# Mutating a Minibinder Against a Reyranella Response Regulator

The target was a response regulator from Reyranella, possibly a single domain of it: MSASLDAKSVLVLEDQFLIALDAEQALRKAGALDVRLASSVSEALRILASFAPEVAVLDFVLGDGTGVDVAQVLTERQVPFAFATGYGDSVPIPANYRHVPVVQKPFGIDDLVLQLNRAMTPAGPNTC

The starting minibinder was: SRSVAEKLFKEIRKKIEEYGEFAKKKGASEEEIQEKIEPIERVINLLLEEIKGNPNAFKAASELLEAVKKPEEYSAETLLRYLDIAYALAQ

A model of the two together, with the target as the first chain:
């Protein structure tokens, strides 16, 4: 797979420390230059006050809520993103985000890179 | 204590690798899988005592312990990556 995240700035919203560090390692291996980790919605919003990511991966289910609040801010800023879901998650993605790419945790580098690149690509016939 | 932690990291790696080879076998029961996982948990708990003065390594190893308890969710390959992260933090 030749897709890369060369020199990209990435926000990762993930409350599990190991999962977040594993994702950061994968993203940097794929060429991301500036990777910021947030362990909560509140922290993500604070980071977004001074950081402009080019793409984000948002854990959908968090200890303090959902990634939807962060998705709303990113949508307003026209920042593409993918949702991350855990094994066995049954929480439905809201209808207005049904076309957002989804990556399954624990992350494989190839799938993470693929879904983030899909998020950054202009929508195809079935999404736009 | 560093020498002890080093030995515990190596033992955990070996046990995760053995578990991974075992989990590839078809027909393994949930109880048989638990019998392979329990020794991994025990050695991780010993490691936690050795590294409790290192907050980041301790947090990572604690999360590795919880991941080991969920074999349907975390493959041996994922657990080995997590172990490597914890090891790097312990240095």
């Amino acid at each position: 797979m030749s897709a890369s995240l060369d020199a990209k700035s990435v926000l990762v919203l993930e409350d599990q420390f190991l999962i977040a560090l594993d994702a950061e390692q994968a993203l940097r291996k794929a060429g991301a230059l500036d990777v910021r980790l947030a362990s909560s919605v509140s922290e993500a919003l604070r980071i977004l006050a001074s950081f402009a990511p080019e793409v984000a991966v948002l854990d959908f289910v968090l200890g303090d809520g959902t990634g939807v609040d962060v998705a709303q801010v990113l949508t307003e800023r026209q920042v593409p993103f993918a949702f991350a879901t855990g094994y066995g998650d049954s929480v439905p993605i809201p209808a207005n985000y049904r076309h957002v790419p989804v990556v399954q945790k624990p992350f494989g580098i190839d799938d993470l890179v693929l879904q983030l690149n899909r998020a950054m690509t202009p929508a195809g016939p079935n999404t736009c | 204590s560093r020498s002890v932690a080093e030995k515990l990291f190596k033992e955990i790696r070996k046990k995760i690798e053995e578990y991974g080879e075992f989990a590839k076998k078809k027909g393994a029961s949930e109880e048989e899988i638990q019998e392979k996982i329990e020794p991994i948990e025990r050695v991780i708990n010993l490691l936690l005592e050795e590294i409790k003065g290192n907050p980041n390594a301790f947090k990572a190893a604690s999360e590795l312990l919880e991941a080991v308890k969920k074999p349907e969710e975390y493959s041996a390959e994922t657990l080995l990556r997590y172990l490597d992260i914890a090891y790097a933090l312990a240095q």

All structures and changes in binding described here came from computation, not experiment.

## Design 1: E73V

The binder's loop residue E73 lay against target Y87. Next to the starting design, the E73V variant was predicted to bind better, and the mutation was kept. Valine still touched Y87, and its nonpolar side chain probably suited the aromatic ring better than a charged carboxylate did.

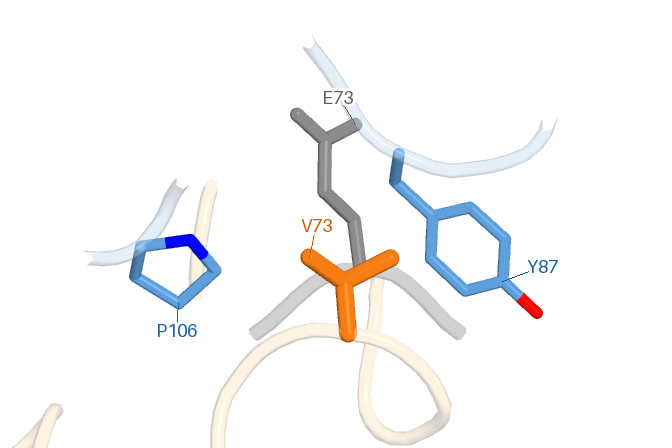
E73V near target Y87 and P106, with the old side chain gray, the new one orange and target residues blue. In every panel, a dashed line is a polar contact in that particular model; the text goes by what most predictions agree on, which may be fewer bonds.

## Design 2: N56K, K59R, T78V

N56 and K59, on binder helix 3, contacted target F17, while T78, on helix 4, met target P106. Predicted binding by this variant surpassed that of the best design so far, and all three mutations were carried forward. Each position kept its partner, and binder R81 gained contact with target I109. Trading threonine's hydroxyl for a methyl may have suited the proline ring, though no mutation could be credited individually.

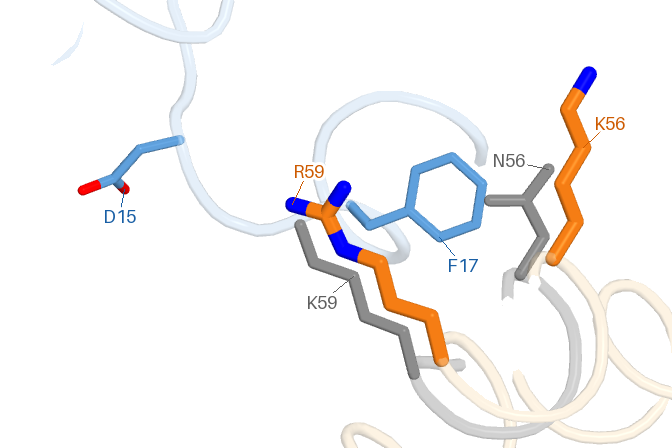
K59R and N56K beside target D15 and F17.

## Design 3: E63R, R81K

On helix 3, E63 touched target Q16, F17 and L18 and hydrogen-bonded to the backbone of the latter two. On helix 4, R81 formed a salt bridge with target D22, hydrogen-bonded to the F107 backbone and touched I109. This variant's computed binding was far weaker than that of the best design so far. No reliable bound arrangement emerged. Arginine cannot accept hydrogen bonds from backbone amides as glutamate can, and lysine offers fewer donors than arginine, so either mutation could have been responsible.

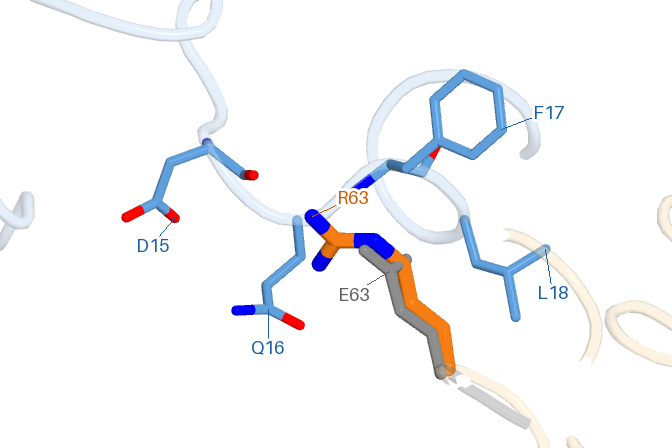
E63R overlaid on the earlier design's pose, with target D15, Q16, F17 and L18.

## Design 4: E63G, I85V

E63 gripped the target backbone, and I85, on helix 4, rested against target L18, L21 and D22. With E63G and I85V installed, the binder was predicted to be far inferior. Valine retained isoleucine's partners, but glycine only grazed L18, and binder A60 lost contact with that residue. The missing hydrogen bonds were a likely cause, although the smaller valine may have contributed.

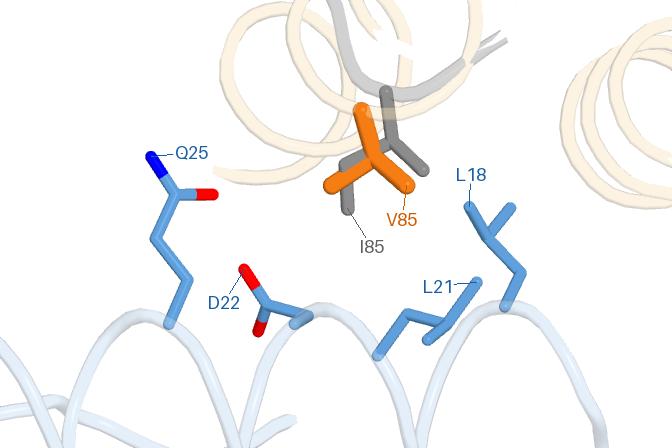
I85V among target L18, L21, D22 and Q25.

## Design 5: Y82F

Y82, on helix 4, leaned on target L18 and D22. Next to the best design so far, the Y82F variant was modelled as binding about equally well, and it was not adopted. Phenylalanine kept both contacts, though binder R81 lost touch with target I109. The tyrosine hydroxyl appeared dispensable.

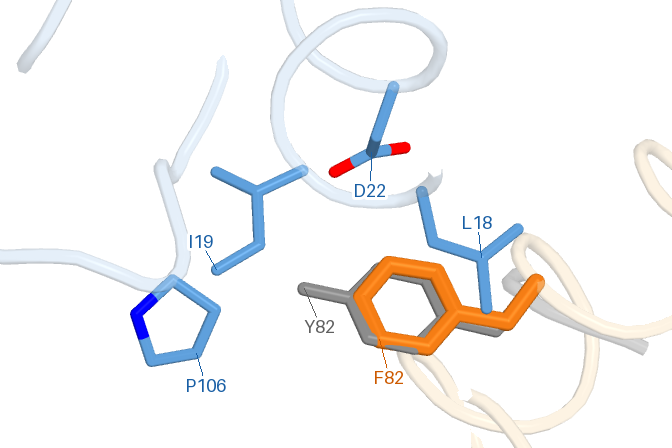
Y82F with target L18, I19, D22 and P106.

## Design 6: A60V, E63V, Y82L

A60, on helix 3, sat against target F17 and L18, E63 bonded to their backbone, and Y82 met L18 and D22. Predicted binding trailed far behind that of the best design so far. The binder could not be placed with confidence. Crowding at position 60, lost hydrogen bonds at 63 and the missing ring at 82 were all plausible causes.

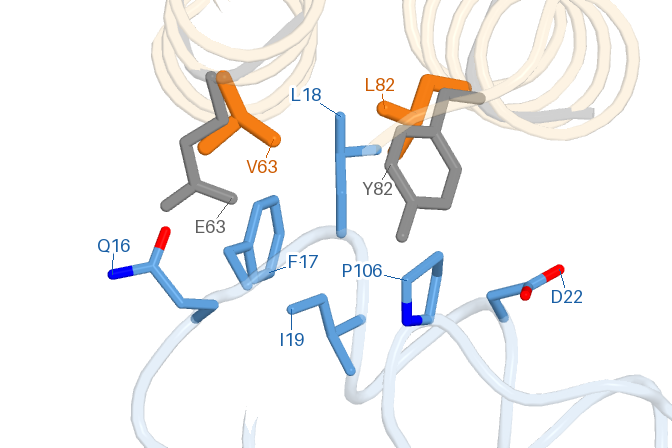
E63V and Y82L overlaid on the earlier design's pose, near target F17, L18 and D22.

## Design 7: E72A, V73L, I85F

In the binder's loop, E72 brushed target Y87 and V73 rested on it, while I85 contacted target L18, L21 and D22. Binding was computed to be much weaker than for the best design so far. The complex had no dependable geometry. Phenylalanine may have been too bulky for position 85, but the loop mutations could not be ruled out.

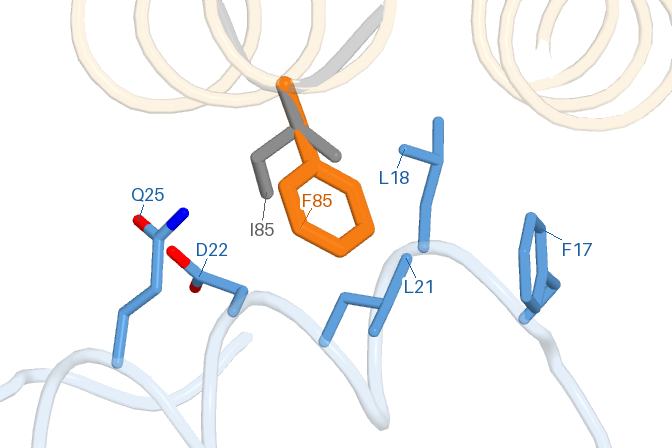
I85F overlaid on the earlier design's pose, near target L18, L21 and D22.

## Design 8: I37V, L46E

I37 and L46, both on binder helix 2, made no lasting contact with the target. With I37V and L46E installed, the binder was predicted to be superior, and it became the best design so far. Neither new residue engaged the target, so contacts did not explain the gain. An indirect effect on the binder's fold was possible.

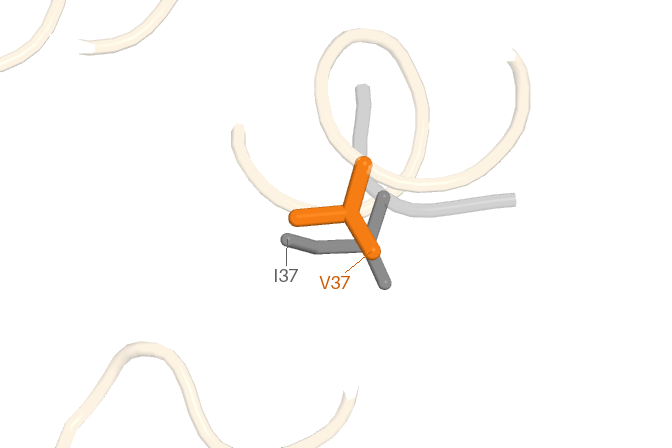
I37V, with no target residue close enough to draw.

## Design 9: E63R, L64F

E63 hydrogen-bonded to the backbone of target F17 and L18, and its neighbor L64 only skimmed L18. Next to the best design so far, this variant was expected to bind far worse. Its position on the target was uncertain. Arginine had again displaced a hydrogen-bond acceptor, and the larger ring at 64 may also have disturbed the binder's packing.

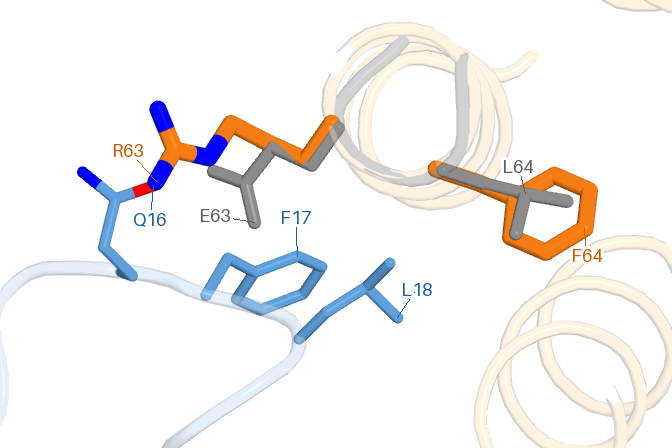
E63R and L64F overlaid on the earlier design's pose, with target Q16, F17 and L18.

## Design 10: I51V, V68A

Neither I51, on helix 2, nor V68, on helix 3, touched the target consistently. Predicted binding resembled that of the best design so far, which was retained. The smaller side chains also stayed off the target, and trimming them seemed to be tolerated.

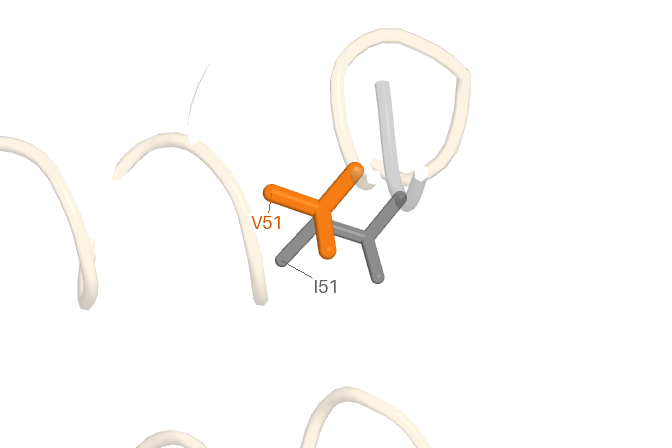
I51V, with no target residue within drawing range.

## Design 11: E17K, V37L, Y82F

Binder E17, on helix 1, and V37 had no regular target partners, whereas Y82 met target L18 and D22. Computed binding was on par with that of the best design so far, and the mutations were set aside. K17 and L37 stayed out of the interface, and F82 kept tyrosine's partners. Contacts from binder V73 to target P106 and from R81 to I109 disappeared at little apparent cost.

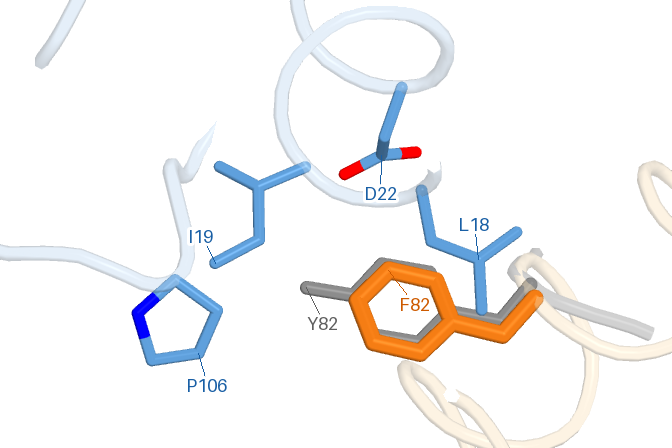
Y82F beside target L18, I19, D22 and P106.

## Design 12: Y74H, R81Q

The binder's loop residue Y74 lay on target P106, and R81 engaged target D22, F107 and I109. With Y74H and R81Q installed, the binder was predicted to be markedly inferior. No trustworthy complex was obtained. Neutral glutamine cannot form the salt bridge, and histidine offers proline a smaller, more polar ring, so both may have hurt.

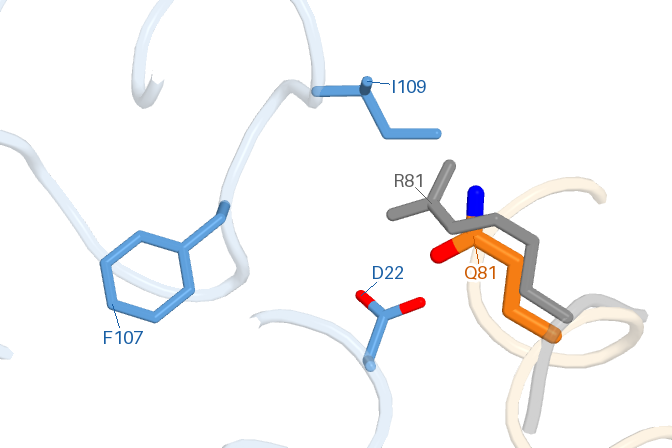
R81Q overlaid on the earlier design's pose, with target D22, F107 and I109.

## Design 13: E63Y, E72I, Y82W

E63 bonded to the backbone of target F17 and L18, E72 grazed Y87, and Y82 contacted L18 and D22. Next to the best design so far, the variant was modelled as binding far worse. Y63 touched Q16, F17 and L18 without the backbone bonds, I72 settled against Y87, and W82 additionally reached I19. Meanwhile, binder K56, V73 and R81 lost contact with target F17, P106 and I109, respectively. The added nonpolar surface apparently could not make up for the losses.

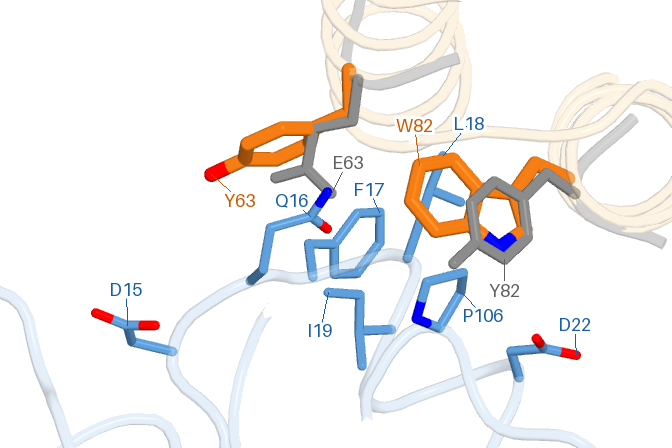
E63Y and Y82W near target Q16, F17, L18, I19 and D22.

## Design 14: K56M, A60F, E63R

K56, A60 and E63 all faced target F17 from helix 3, with the latter two also touching L18. Predicted binding fell far short of that of the best design so far. The binding mode was unresolved. Besides the loss of glutamate's hydrogen bonds, phenylalanine may not have fitted where alanine had approached so closely.

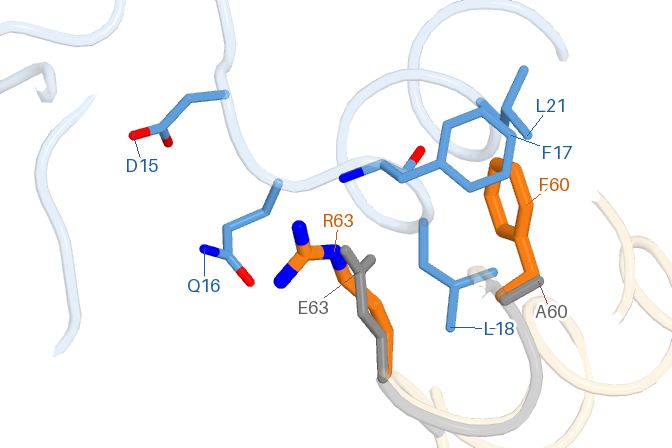
E63R and A60F overlaid on the earlier design's pose, near target F17, L18 and L21.

## Design 15: Y82F

Y82, still against target L18 and D22, was mutated alone, now in the presence of V37 and E46. Computed binding was level with that of the best design so far, so tyrosine stayed. F82 held the same partners, while the contacts of binder V73 with target P106 and R81 with I109 lapsed. Once more, the ring seemed sufficient.

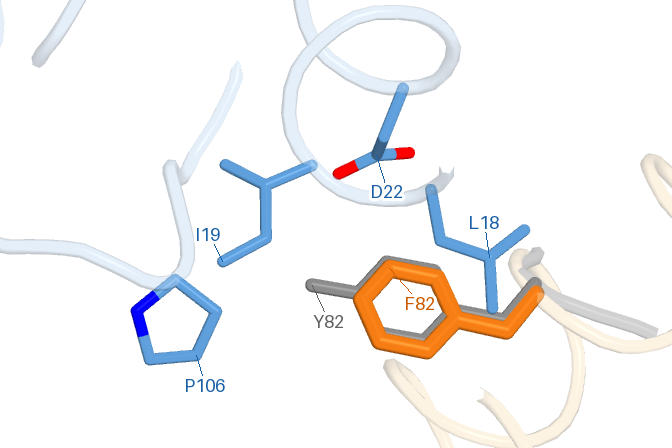
Y82F facing target L18, I19, D22 and P106.

## Design 16: R59K

R59 lay against target F17. With R59K installed, the binder was predicted to be roughly equivalent, and arginine was retained. Lysine also contacted F17, suggesting that either long, positive side chain could serve and that K59R had contributed little to design 2.

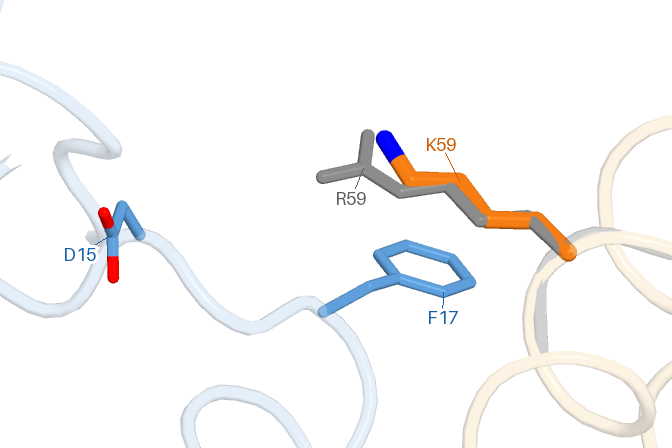
R59K beside target D15 and F17.

## Design 17: R59L, A60V, V78I

R59 touched target F17, A60 touched F17 and L18, and V78 touched P106. Next to the best design so far, this variant was expected to bind much worse. It could not be positioned reliably. Every variant that enlarged A60 had fared poorly, hinting at limited room, though other mutations always accompanied the change.

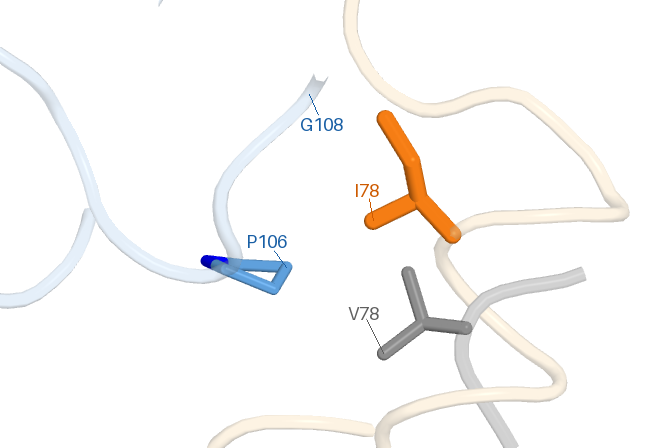
V78I near target P106 and G108.

## Design 18: K56W, V73Y, L89Y

K56 and L89, the latter on helix 4, contacted target F17, while V73 met target Y87 and P106. Predicted binding lagged far behind that of the best design so far. W56 and Y89 stayed on F17, Y89 also reached L21, and binder K70 gained contact with Y87. However, Y73 kept only Y87, and R81 lost I109. The large rings may have shifted the fit, but the contacts did not clearly explain so large a drop.

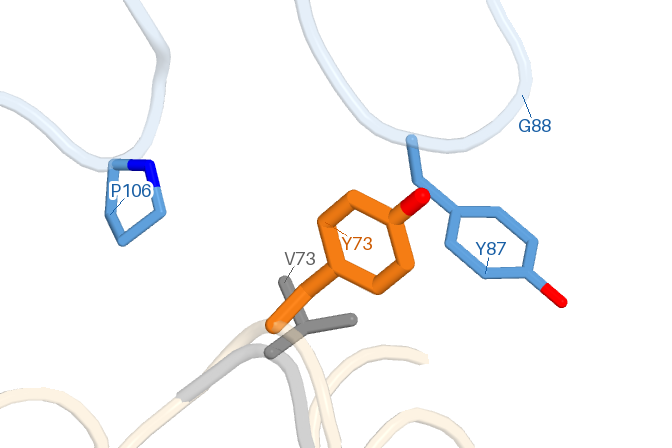
V73Y with target Y87, G88 and P106.

## Design 19: L64Q

L64, on helix 3, made only glancing contact with target L18. The L64Q variant's computed binding was far weaker than that of the best design so far. No convincing bound structure resulted. So faint a contact hardly explained this, and leucine may instead have supported the binder's own packing next to E63, a role that would also fit the L64F variant's result.

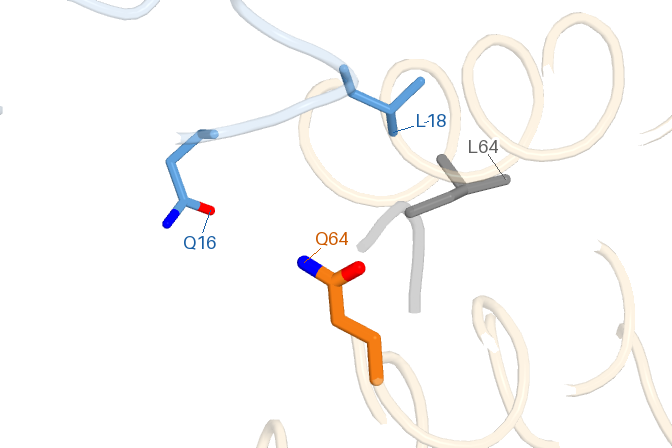
L64Q overlaid on the earlier design's pose, with target Q16 and L18.

## What the predictions favored

Design 8 was the best overall, combining I37V, L46E, N56K, K59R, E73V and T78V. It had a confidently modelled interface and was predicted to bind far better than the start.

Its sequence was: SRSVAEKLFKEIRKKIEEYGEFAKKKGASEEEIQEKVEPIERVINELLEEIKGNPKAFRAASELLEAVKKPEVYSAEVLLRYLDIAYALAQ

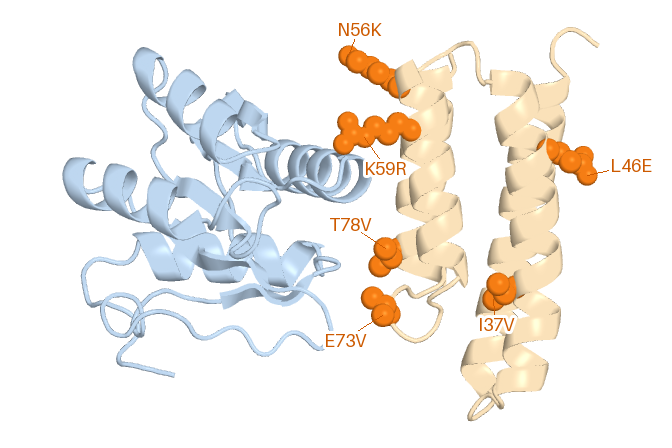
The final complex, with the target pale blue, the binder pale orange and side chains that differ from the start as orange spheres.

The predictions favored two polar anchors: binder E63, bonded to the backbone of target F17 and L18, and binder R81, paired with target D22 and the F107 backbone. Every variant replacing either did much worse, although neither was mutated alone.

Around these anchors, target F17 was covered by the binder's long K56 and R59 (or lysine), small A60 and nonpolar L89. Target L18 and D22 were met by tyrosine or phenylalanine at binder position 82 and by I85, which also reached L21. Target Y87 favored valine over glutamate at position 73, and P106 lay against binder V73, Y74 and V78.

The predictions argued against removing the anchors, making position 64 polar and, less certainly, adding bulk at positions 60, 73 and 85.